Design review of an antibody Fv against the atnA carrier domain

The target was the carrier domain of nonribosomal peptide synthetase atnA from Emericella nidulans.

Target sequence: EPVTETEKAVASLWSQVLKIPYESFGLNDNFFRLGGDSISAMKLSAAARSTGMSLTVAKIFGHPTLEAMSQIAVELS

Starting Fv, numbered sequentially along each chain: VH: DVQLQESGPGLVKPSQSLSLTCTVTGYSITSFGLLNWIRQFPGNKLEWMGYIGFSGKISYNPSLKSRISITRDTSKNQFFLQLNSVTTEDTATYYCAILYLPYSYWGQGTLVTVSA VL: DIVLTQSPTIMSVSPGEKVTLTCSASSSVNTYYLYWYQQKPGSSPKVWIYSTSDLASGVPARFSGSGSGTSYSLTISSMEAEDAASYFCLQGDQKPFTFGGGTKLELK

The two are predicted to dock like this:
């Protein structure tokens, strides 16, 4: 389950982009195993930007678990 | 249940400053999300005025840059608009909004009339 | 600044008719940052469509969005009385973020 504010924010974006319930996944789940693909990765990157968060497509592929992805998400500068 | 409510004087004289408060409930303004001020002129034209981000970083519409200030008070969960040196062309309905897709949360708007 | 042009300013449509509203941009907009808002009199705008084609929560399936580059549209497959409202496009791609002038959709 998400604990930090960043983990909660990234989880909310996953739920939005993958169209799955926020409560249906946790920190060890993998974006791509939950149905993500290159299109949804681009959508995730765009949704993050719209909320003031920088999360590039390359970083999404490199850090596909909720926990790892949350650790590399930073504020958009 | 996110709610936003604008408050402030509805009438401002030319050359004075317009000051508005957005009070936010059900959402922490230090969470991710951009805290925006948007105004709607008579005739329904919408203008994005600027935002303050969750860390306090600011972005303003260049057309207002010399006159606008957006600030916040995280202890009260409020953010603020100040627009200096107003003219009658600043008469509009002012909205605060949080843009956090797939959601947008808007206040109901407050009309500010600038007249002598 | 990216200028978004919506024409016509007012459109009258009979119940059951297909509606297409257009939004033309002065330069290319990233499709992920093109939005549509619905506004009824006395109310604030609501996001209706985001990322060009994704429906916001609670939006009826008769609505759809499409487009790329400089040309975008919102379509209602069959006009309902509750769809009468003003519709605005918004680009959040480049600052300043800009809205179209809106199209008022009326029931004939």
């Amino acid at each position: 389950e998400p604990v930090t504010e960043t983990e909660k924010a990234v989880a909310s974006l996953w739920s939005q982009v993958l169209k799955i319930p926020y409560e249906s996944f946790g920190l060890n789940d993998n974006f791509f195993r939950l149905g993500g693909d290159s299109i949804s990765a681009m959508k995730l990157s765009a949704a993050a930007r719209s909320t003031g968060m920088s999360l590039t497509v390359a970083k999404i592929f490199g850090h596909p678990t909720l926990e790892a992805m949350s650790q590399i998400a930073v504020e958009l500068s | 249940d996110v709610q936003l409510q604008e408050s402030g004087p509805g009438l401002v004289k030319p050359s004075q400053s317009l000051s508005l408060t957005c009070t936010v409930t059900g959402y922490s303004i230090t969470s991710f999300g951009l805290l925006n001020w948007i105004r709607q002129f008579p005739g329904n034209k919408l203008e994005w005025m600027g935002y303050i981000g969750f860390s306090g970083k600011i972005s303003y519409n260049p057309s207002l840059k010399s006159r606008i200030s957006i600030t916040r008070d995280t202890s009260k969960n409020q953010f603020f608009l100040q627009l200096n040196s107003v003219t009658t062309e600043d008469t509009a309905t002012y909205y605060c909004a949080i843009l956090y897709l797939p959601y947008s949360y808007w206040g109901q708007g407050t009309l500010v009339t600038v007249s002598a | 600044d990216i200028v978004l042009t919506q024409s016509p300013t007012i459109m009258s449509v009979s119940p059951g008719e297909k509606v297409t509203l257009t939004c033309s941009a002065s330069s290319s907009v990233n499709t992920y940052y093109l939005y549509w808002y619905q506004q009824k009199p006395g109310s604030s705008p609501k996001v209706w469509i985001y990322s060009t084609s994704d429906l916001a929560s609670g939006v009826p399936a008769r609505f759809s969005g499409s487009g790329s580059g400089t040309s975008y549209s919102l379509t209602i497959s069959s006009m309902e009385a509750e769809d009468a409202a003003s519709y605005f496009c918004l680009q959040g791609d480049q600052k300043p973020f800009t809205f179209g002038g809106g199209t008022k959709l009326e029931l004939k």

All structures and outcomes here came from computer prediction, and none was confirmed by experiment.

The first variant combined heavy-chain F32A with light-chain Y32F. The phenylalanine had rested against target A9, and the tyrosine against target M42, K43 and A46. The pair was predicted to impair binding, and no reliable pose emerged. Loss of the heavy-chain ring, the light-chain hydroxyl or both could have been responsible.

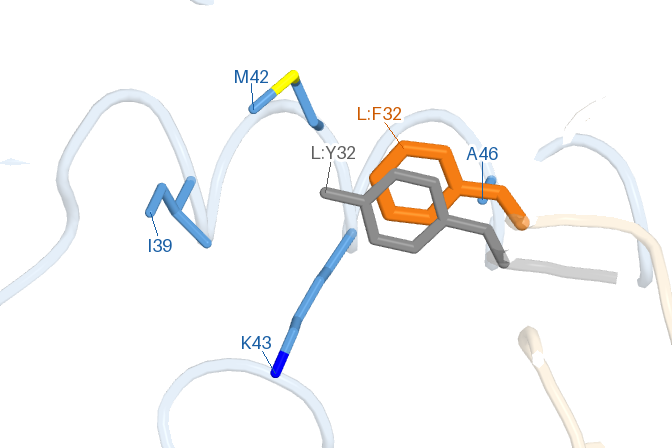
Light-chain Y32F beside target I39, M42, K43 and A46, with the old side chain gray, the new one orange and the target blue. Here and below, any dashes link polar atoms that lie close in one sampled model; the description keeps to bonds found in a majority of the models.

Heavy-chain L34H was tried with light-chain D54Q. The leucine had packed against target T51 and G52, while the aspartate formed a salt bridge with target K43. This variant was predicted to bind more weakly and could not be placed with confidence. Glutamine lacks the charge needed for a salt bridge, and histidine is more polar than leucine, so either substitution may have hurt.

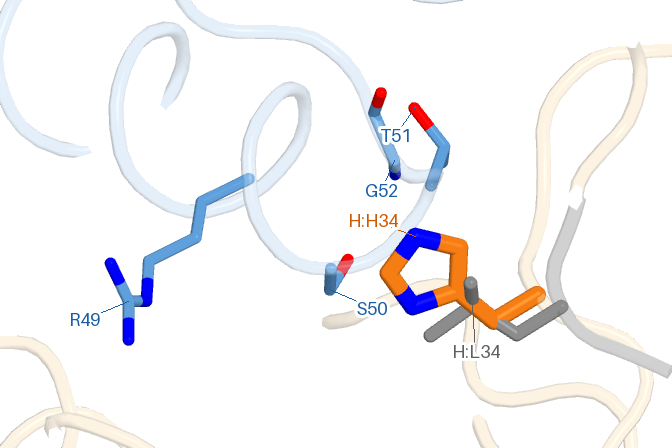
Heavy-chain L34H with target R49, S50, T51 and G52.

Heavy-chain L34F and L101F replaced the leucine at target T51 and G52 and another that made a backbone-mediated hydrogen bond to target Q16. By the model, the result was less likely to bind. Its pose was uncertain, leaving no way to tell whether one ring or both fitted poorly.

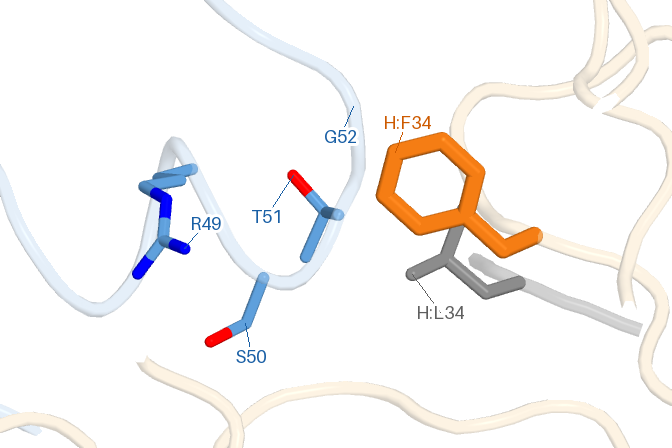
Heavy-chain L34F with target R49, S50, T51 and G52.

Heavy-chain S31L, at a serine that only grazed target E5, was paired with heavy-chain L34I at the T51 and G52 contact. Together they were predicted to weaken binding, with no dependable pose. Isoleucine branches closer to the backbone than leucine, which may have mattered, as may a greasy residue near the target glutamate.

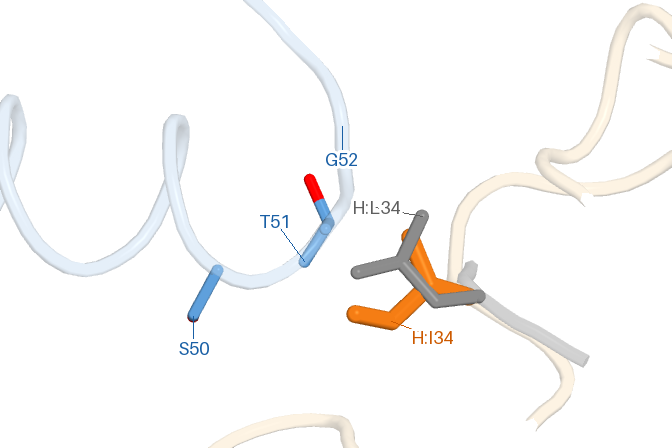
Heavy-chain L34I with target S50, T51 and G52.

Heavy-chain S55Q and K57S altered two CDR-H2 neighbors of target E75, the serine having hydrogen-bonded to it and the lysine having lain against it. Predicted binding was about the same, and the parent was kept. Q55 packed against E75 with a backbone hydrogen bond, while S57 hydrogen-bonded to E75 and the backbone of target L76. Heavy-chain F54 also gained a backbone hydrogen bond to E75, and heavy-chain L101 reached target S50. These exposed contacts apparently replaced the old ones without net benefit.

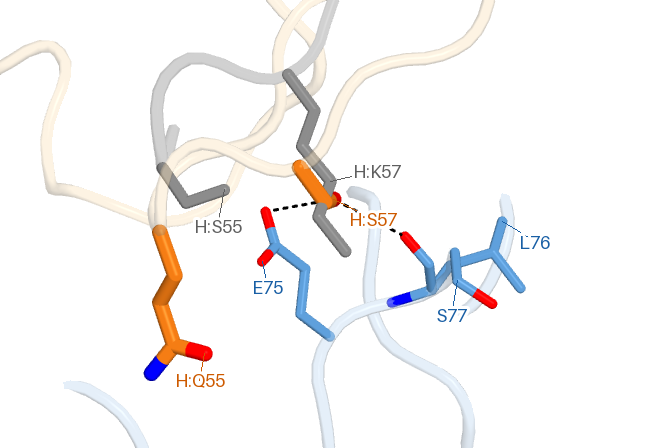
Heavy-chain S55Q and K57S with target E75, L76 and S77.

Heavy-chain Y100M and light-chain Y32G exchanged the tyrosines that lay on target T51 and on target M42, K43 and A46, respectively. The model rated this variant less likely to bind and settled on no clear pose. Losing both rings probably removed useful packing, though their contributions could not be separated.

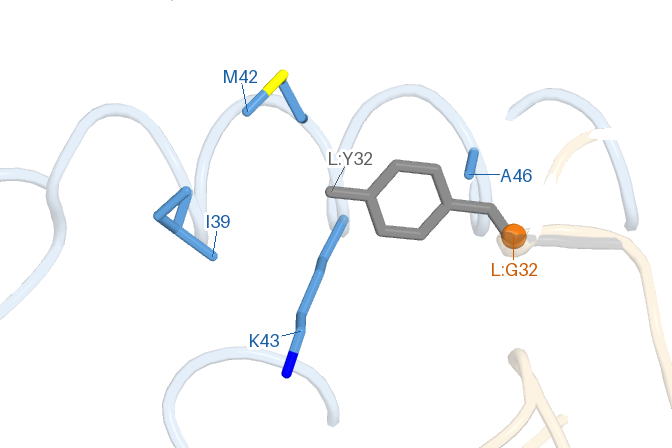
Light-chain Y32G, laid onto the parent's pose, with target I39, M42, K43 and A46.

Heavy-chain G33R and F54V came next. The glycine had shared a backbone-to-backbone hydrogen bond with target T51, and the phenylalanine had covered target G52. The substitutions were predicted to impair binding, and the pose became unreliable. Such a close backbone approach may leave no room for arginine, although the valine could also have contributed.

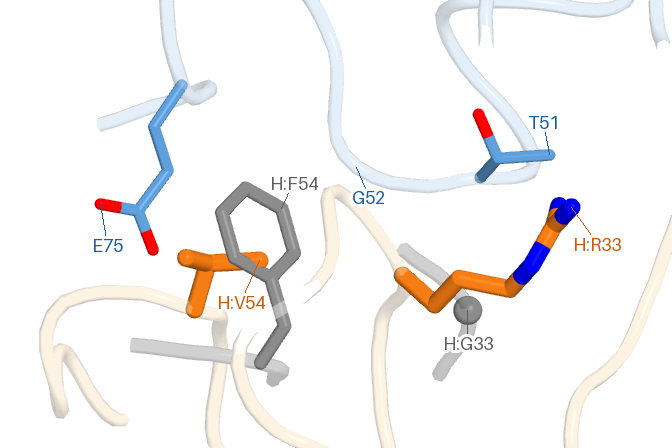
Heavy-chain G33R and F54V with target T51, G52 and E75.

Heavy-chain S31V, at the faint contact with target E5, was combined with light-chain Y33W, where tyrosine had packed against target A46 and R49. Weaker binding was predicted, without a trustworthy pose. Tryptophan may have been too broad for this helix face, or valine unsuited to the nearby charge.

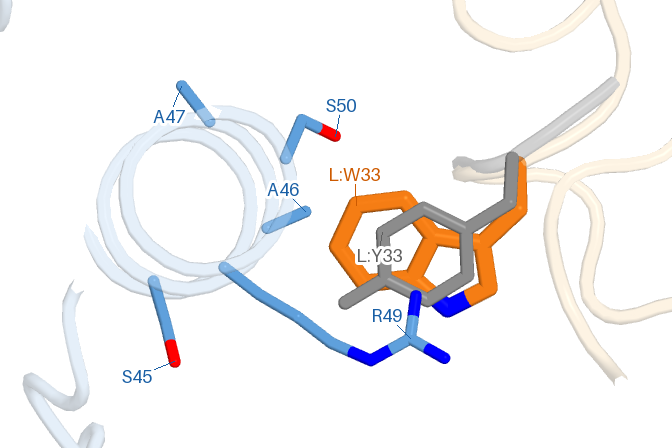
Light-chain Y33W, laid onto the parent's pose, with target S45, A46, A47, R49 and S50.

Light-chain D93T changed a CDR-L3 residue that made a backbone-mediated hydrogen bond to target R49. It left predicted binding essentially unchanged and was not retained. The threonine only brushed R49, suggesting that the original bond contributed little.

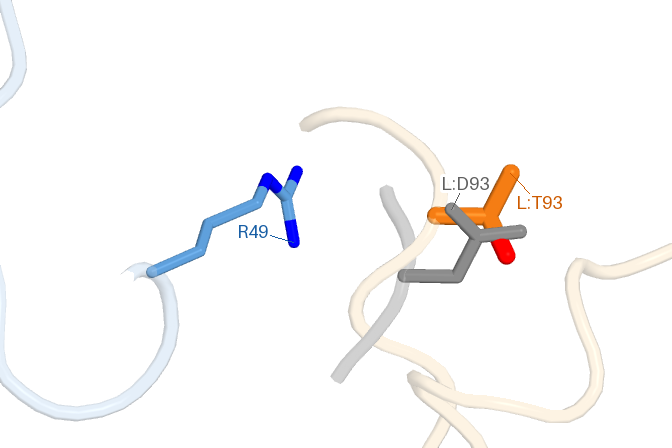
Light-chain D93T with target R49.

Heavy-chain L34H was then tested alone, again replacing the leucine against target T51 and G52. It was predicted to weaken binding and yielded no convincing pose, so histidine was harmful in the model even without light-chain D54Q. Together with the paired phenylalanine and isoleucine variants, this suggested a site suited to leucine's particular nonpolar shape.

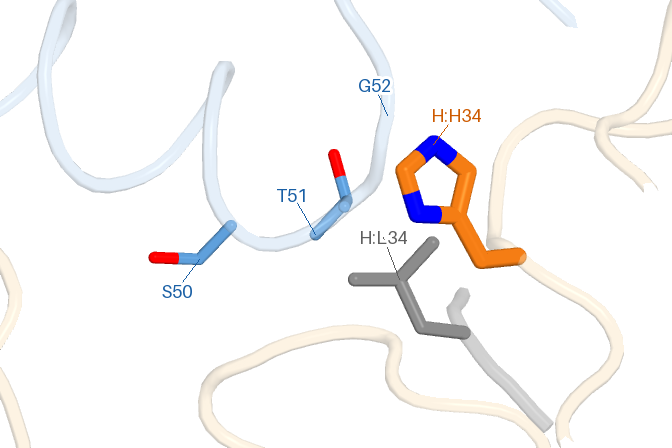
Heavy-chain L34H with target S50, T51 and G52.

Heavy-chain S55K and L101Y replaced the serine that hydrogen-bonded to target E75 and the leucine with the backbone-mediated bond to target Q16. This variant was predicted to bind far more tightly and became the parent. K55 lay along E75 with a backbone hydrogen bond. Y101 packed against target L13, A47 and S50 and hydrogen-bonded to the backbone at target T51. Elsewhere, heavy-chain F32 reached target E5, heavy-chain L34 reached target L76 and heavy-chain Y51 bonded to the backbone of target S77, while light-chain Y32 lost target A46.

The tyrosine plausibly filled a site between target helices, offering both a ring and a hydroxyl that the earlier phenylalanine lacked. Lysine also suited the acidic E75, however, and neither substitution was tested alone.

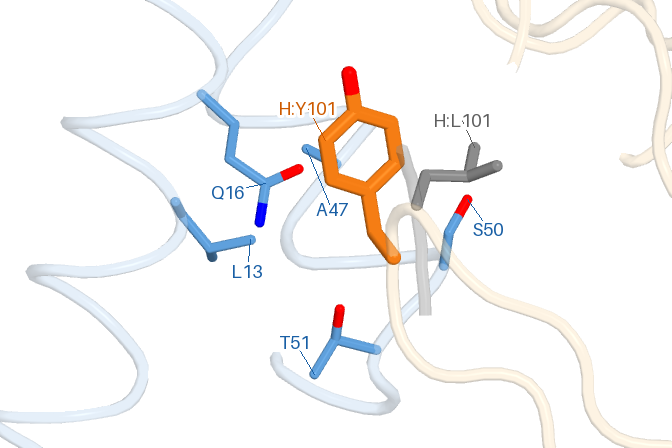
Heavy-chain L101Y with target L13, Q16, A47, S50 and T51.

Heavy-chain L99A shortened a CDR-H3 residue that made only glancing contact with target S50 and T51. It was predicted to improve binding and was carried forward. The alanine's contacts were just as faint. Light-chain Y32 regained target A46, while heavy-chain L34 and Y51 lost their new interactions with target L76 and S77. The contacts did not clearly explain the gain, though less bulk may have let the loop settle.

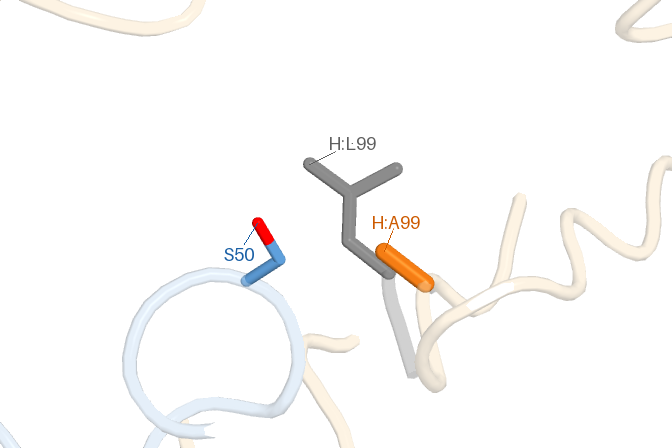
Heavy-chain L99A with target S50.

Heavy-chain S31G removed the side chain that skimmed target E5. The model saw little difference in binding, so the parent stood. Glycine made no consistent contact with the target, implying that the serine had mattered little at this stage.

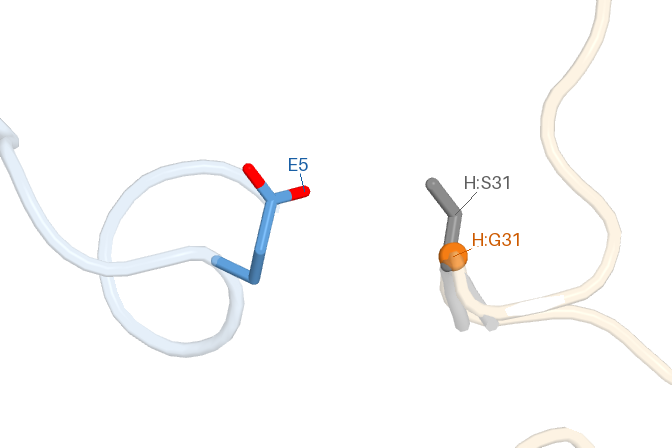
Heavy-chain S31G with target E5.

Heavy-chain Y51G and G56R were made together in CDR-H2. The tyrosine had lightly touched target L76 and S77, and the glycine had made a backbone hydrogen bond to target E75. The variant was predicted to bind far more weakly. G51 had no stable target contact, and R56 hardly reached E75 despite its complementary charge. Removing a large ring and a flexible glycine may have disturbed the loop's shape.

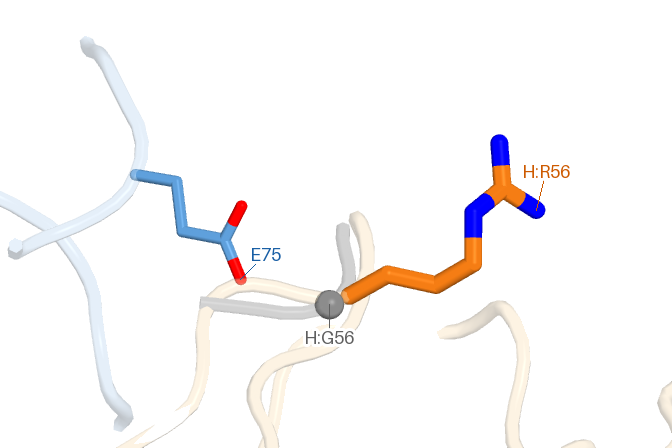
Heavy-chain G56R with target E75.

Heavy-chain Y101A was paired with light-chain Y32W. The heavy-chain tyrosine had packed against target L13, Q16, A47 and S50 and bonded to T51, while the light-chain one lay on target M42, K43 and A46. By the model, this variant was much less likely to bind. W32 kept the same partners, but A101 retained only Q16. Heavy-chain Y100 shifted from target T51 to S12, and heavy-chain F54 lost its bond to target E75. New contacts from heavy-chain S31 to target E5 and heavy-chain L34 to target T51 did not compensate. Emptying the Y101 site was the likeliest cause, though a cost from tryptophan could not be excluded.

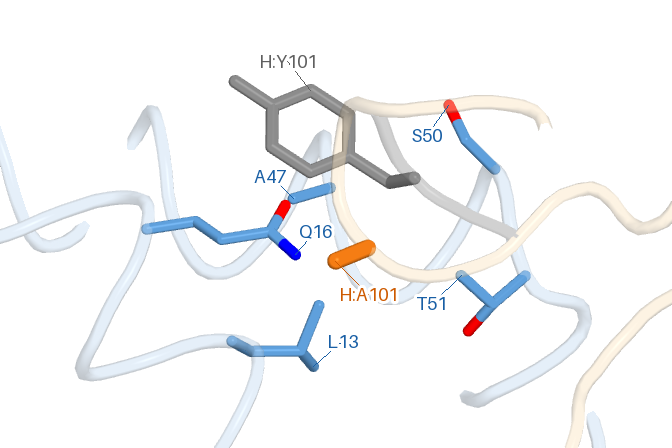
Heavy-chain Y101A with target L13, Q16, A47, S50 and T51.

Heavy-chain F54S was combined with light-chain G92S. In the parent, the phenylalanine packed against target E75 and made a backbone hydrogen bond to it, and the glycine made one to target R49. The pair was predicted to strengthen binding and was adopted. Both serines preserved those bonds, although the packing against E75 disappeared. Heavy-chain S31 gained a hydrogen bond to target E5, and heavy-chain Y100 reached target A9. A small polar residue may have suited the glutamate's surroundings better than a hydrophobic one, but the credit could not be divided.

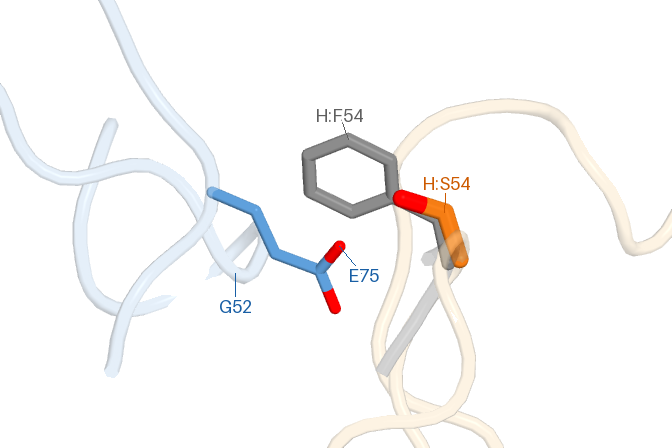
Heavy-chain F54S with target G52 and E75.

That variant was the best overall, carrying heavy-chain F54S, S55K, L99A and L101Y and light-chain G92S. It had a confidently modelled interface and was predicted to bind far more tightly than the starting design.

Final sequence: VH: DVQLQESGPGLVKPSQSLSLTCTVTGYSITSFGLLNWIRQFPGNKLEWMGYIGSKGKISYNPSLKSRISITRDTSKNQFFLQLNSVTTEDTATYYCAIAYYPYSYWGQGTLVTVSA VL: DIVLTQSPTIMSVSPGEKVTLTCSASSSVNTYYLYWYQQKPGSSPKVWIYSTSDLASGVPARFSGSGSGTSYSLTISSMEAEDAASYFCLQSDQKPFTFGGGTKLELK

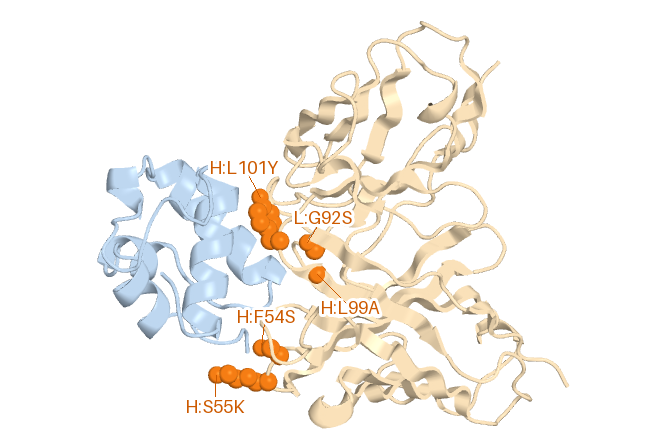
The whole final complex, with the target pale blue, the binder pale orange and the side chains that differ from the start as orange spheres.

The predictions favored an interface centered on the helix end at target T51. Heavy-chain 101 was best as a tyrosine reaching target L13, Q16, A47 and S50, with a small residue at heavy-chain 99. Heavy-chain G33 supplied the close backbone approach to T51, L34 covered target G52, and the rings of F32 and Y100 flanked target A9. Around target E75, the favored heavy-chain loop combined small S54 and G56 with the long, basic K55 and K57. On the light chain, Y32 and Y33 covered the target helix from M42 to R49, and acidic D54 paired with target K43. Light-chain 93 tolerated threonine, and heavy-chain 31 tolerated glycine.

The clearest substitution to avoid was histidine at heavy-chain 34. With less certainty, because they came in pairs, the predictions also disfavored other replacements of that leucine, stripping the rings from heavy-chain 32, 51, 100 or 101, putting arginine in place of heavy-chain G33 or G56, altering the light-chain tyrosines at 32 and 33, and neutralizing light-chain D54.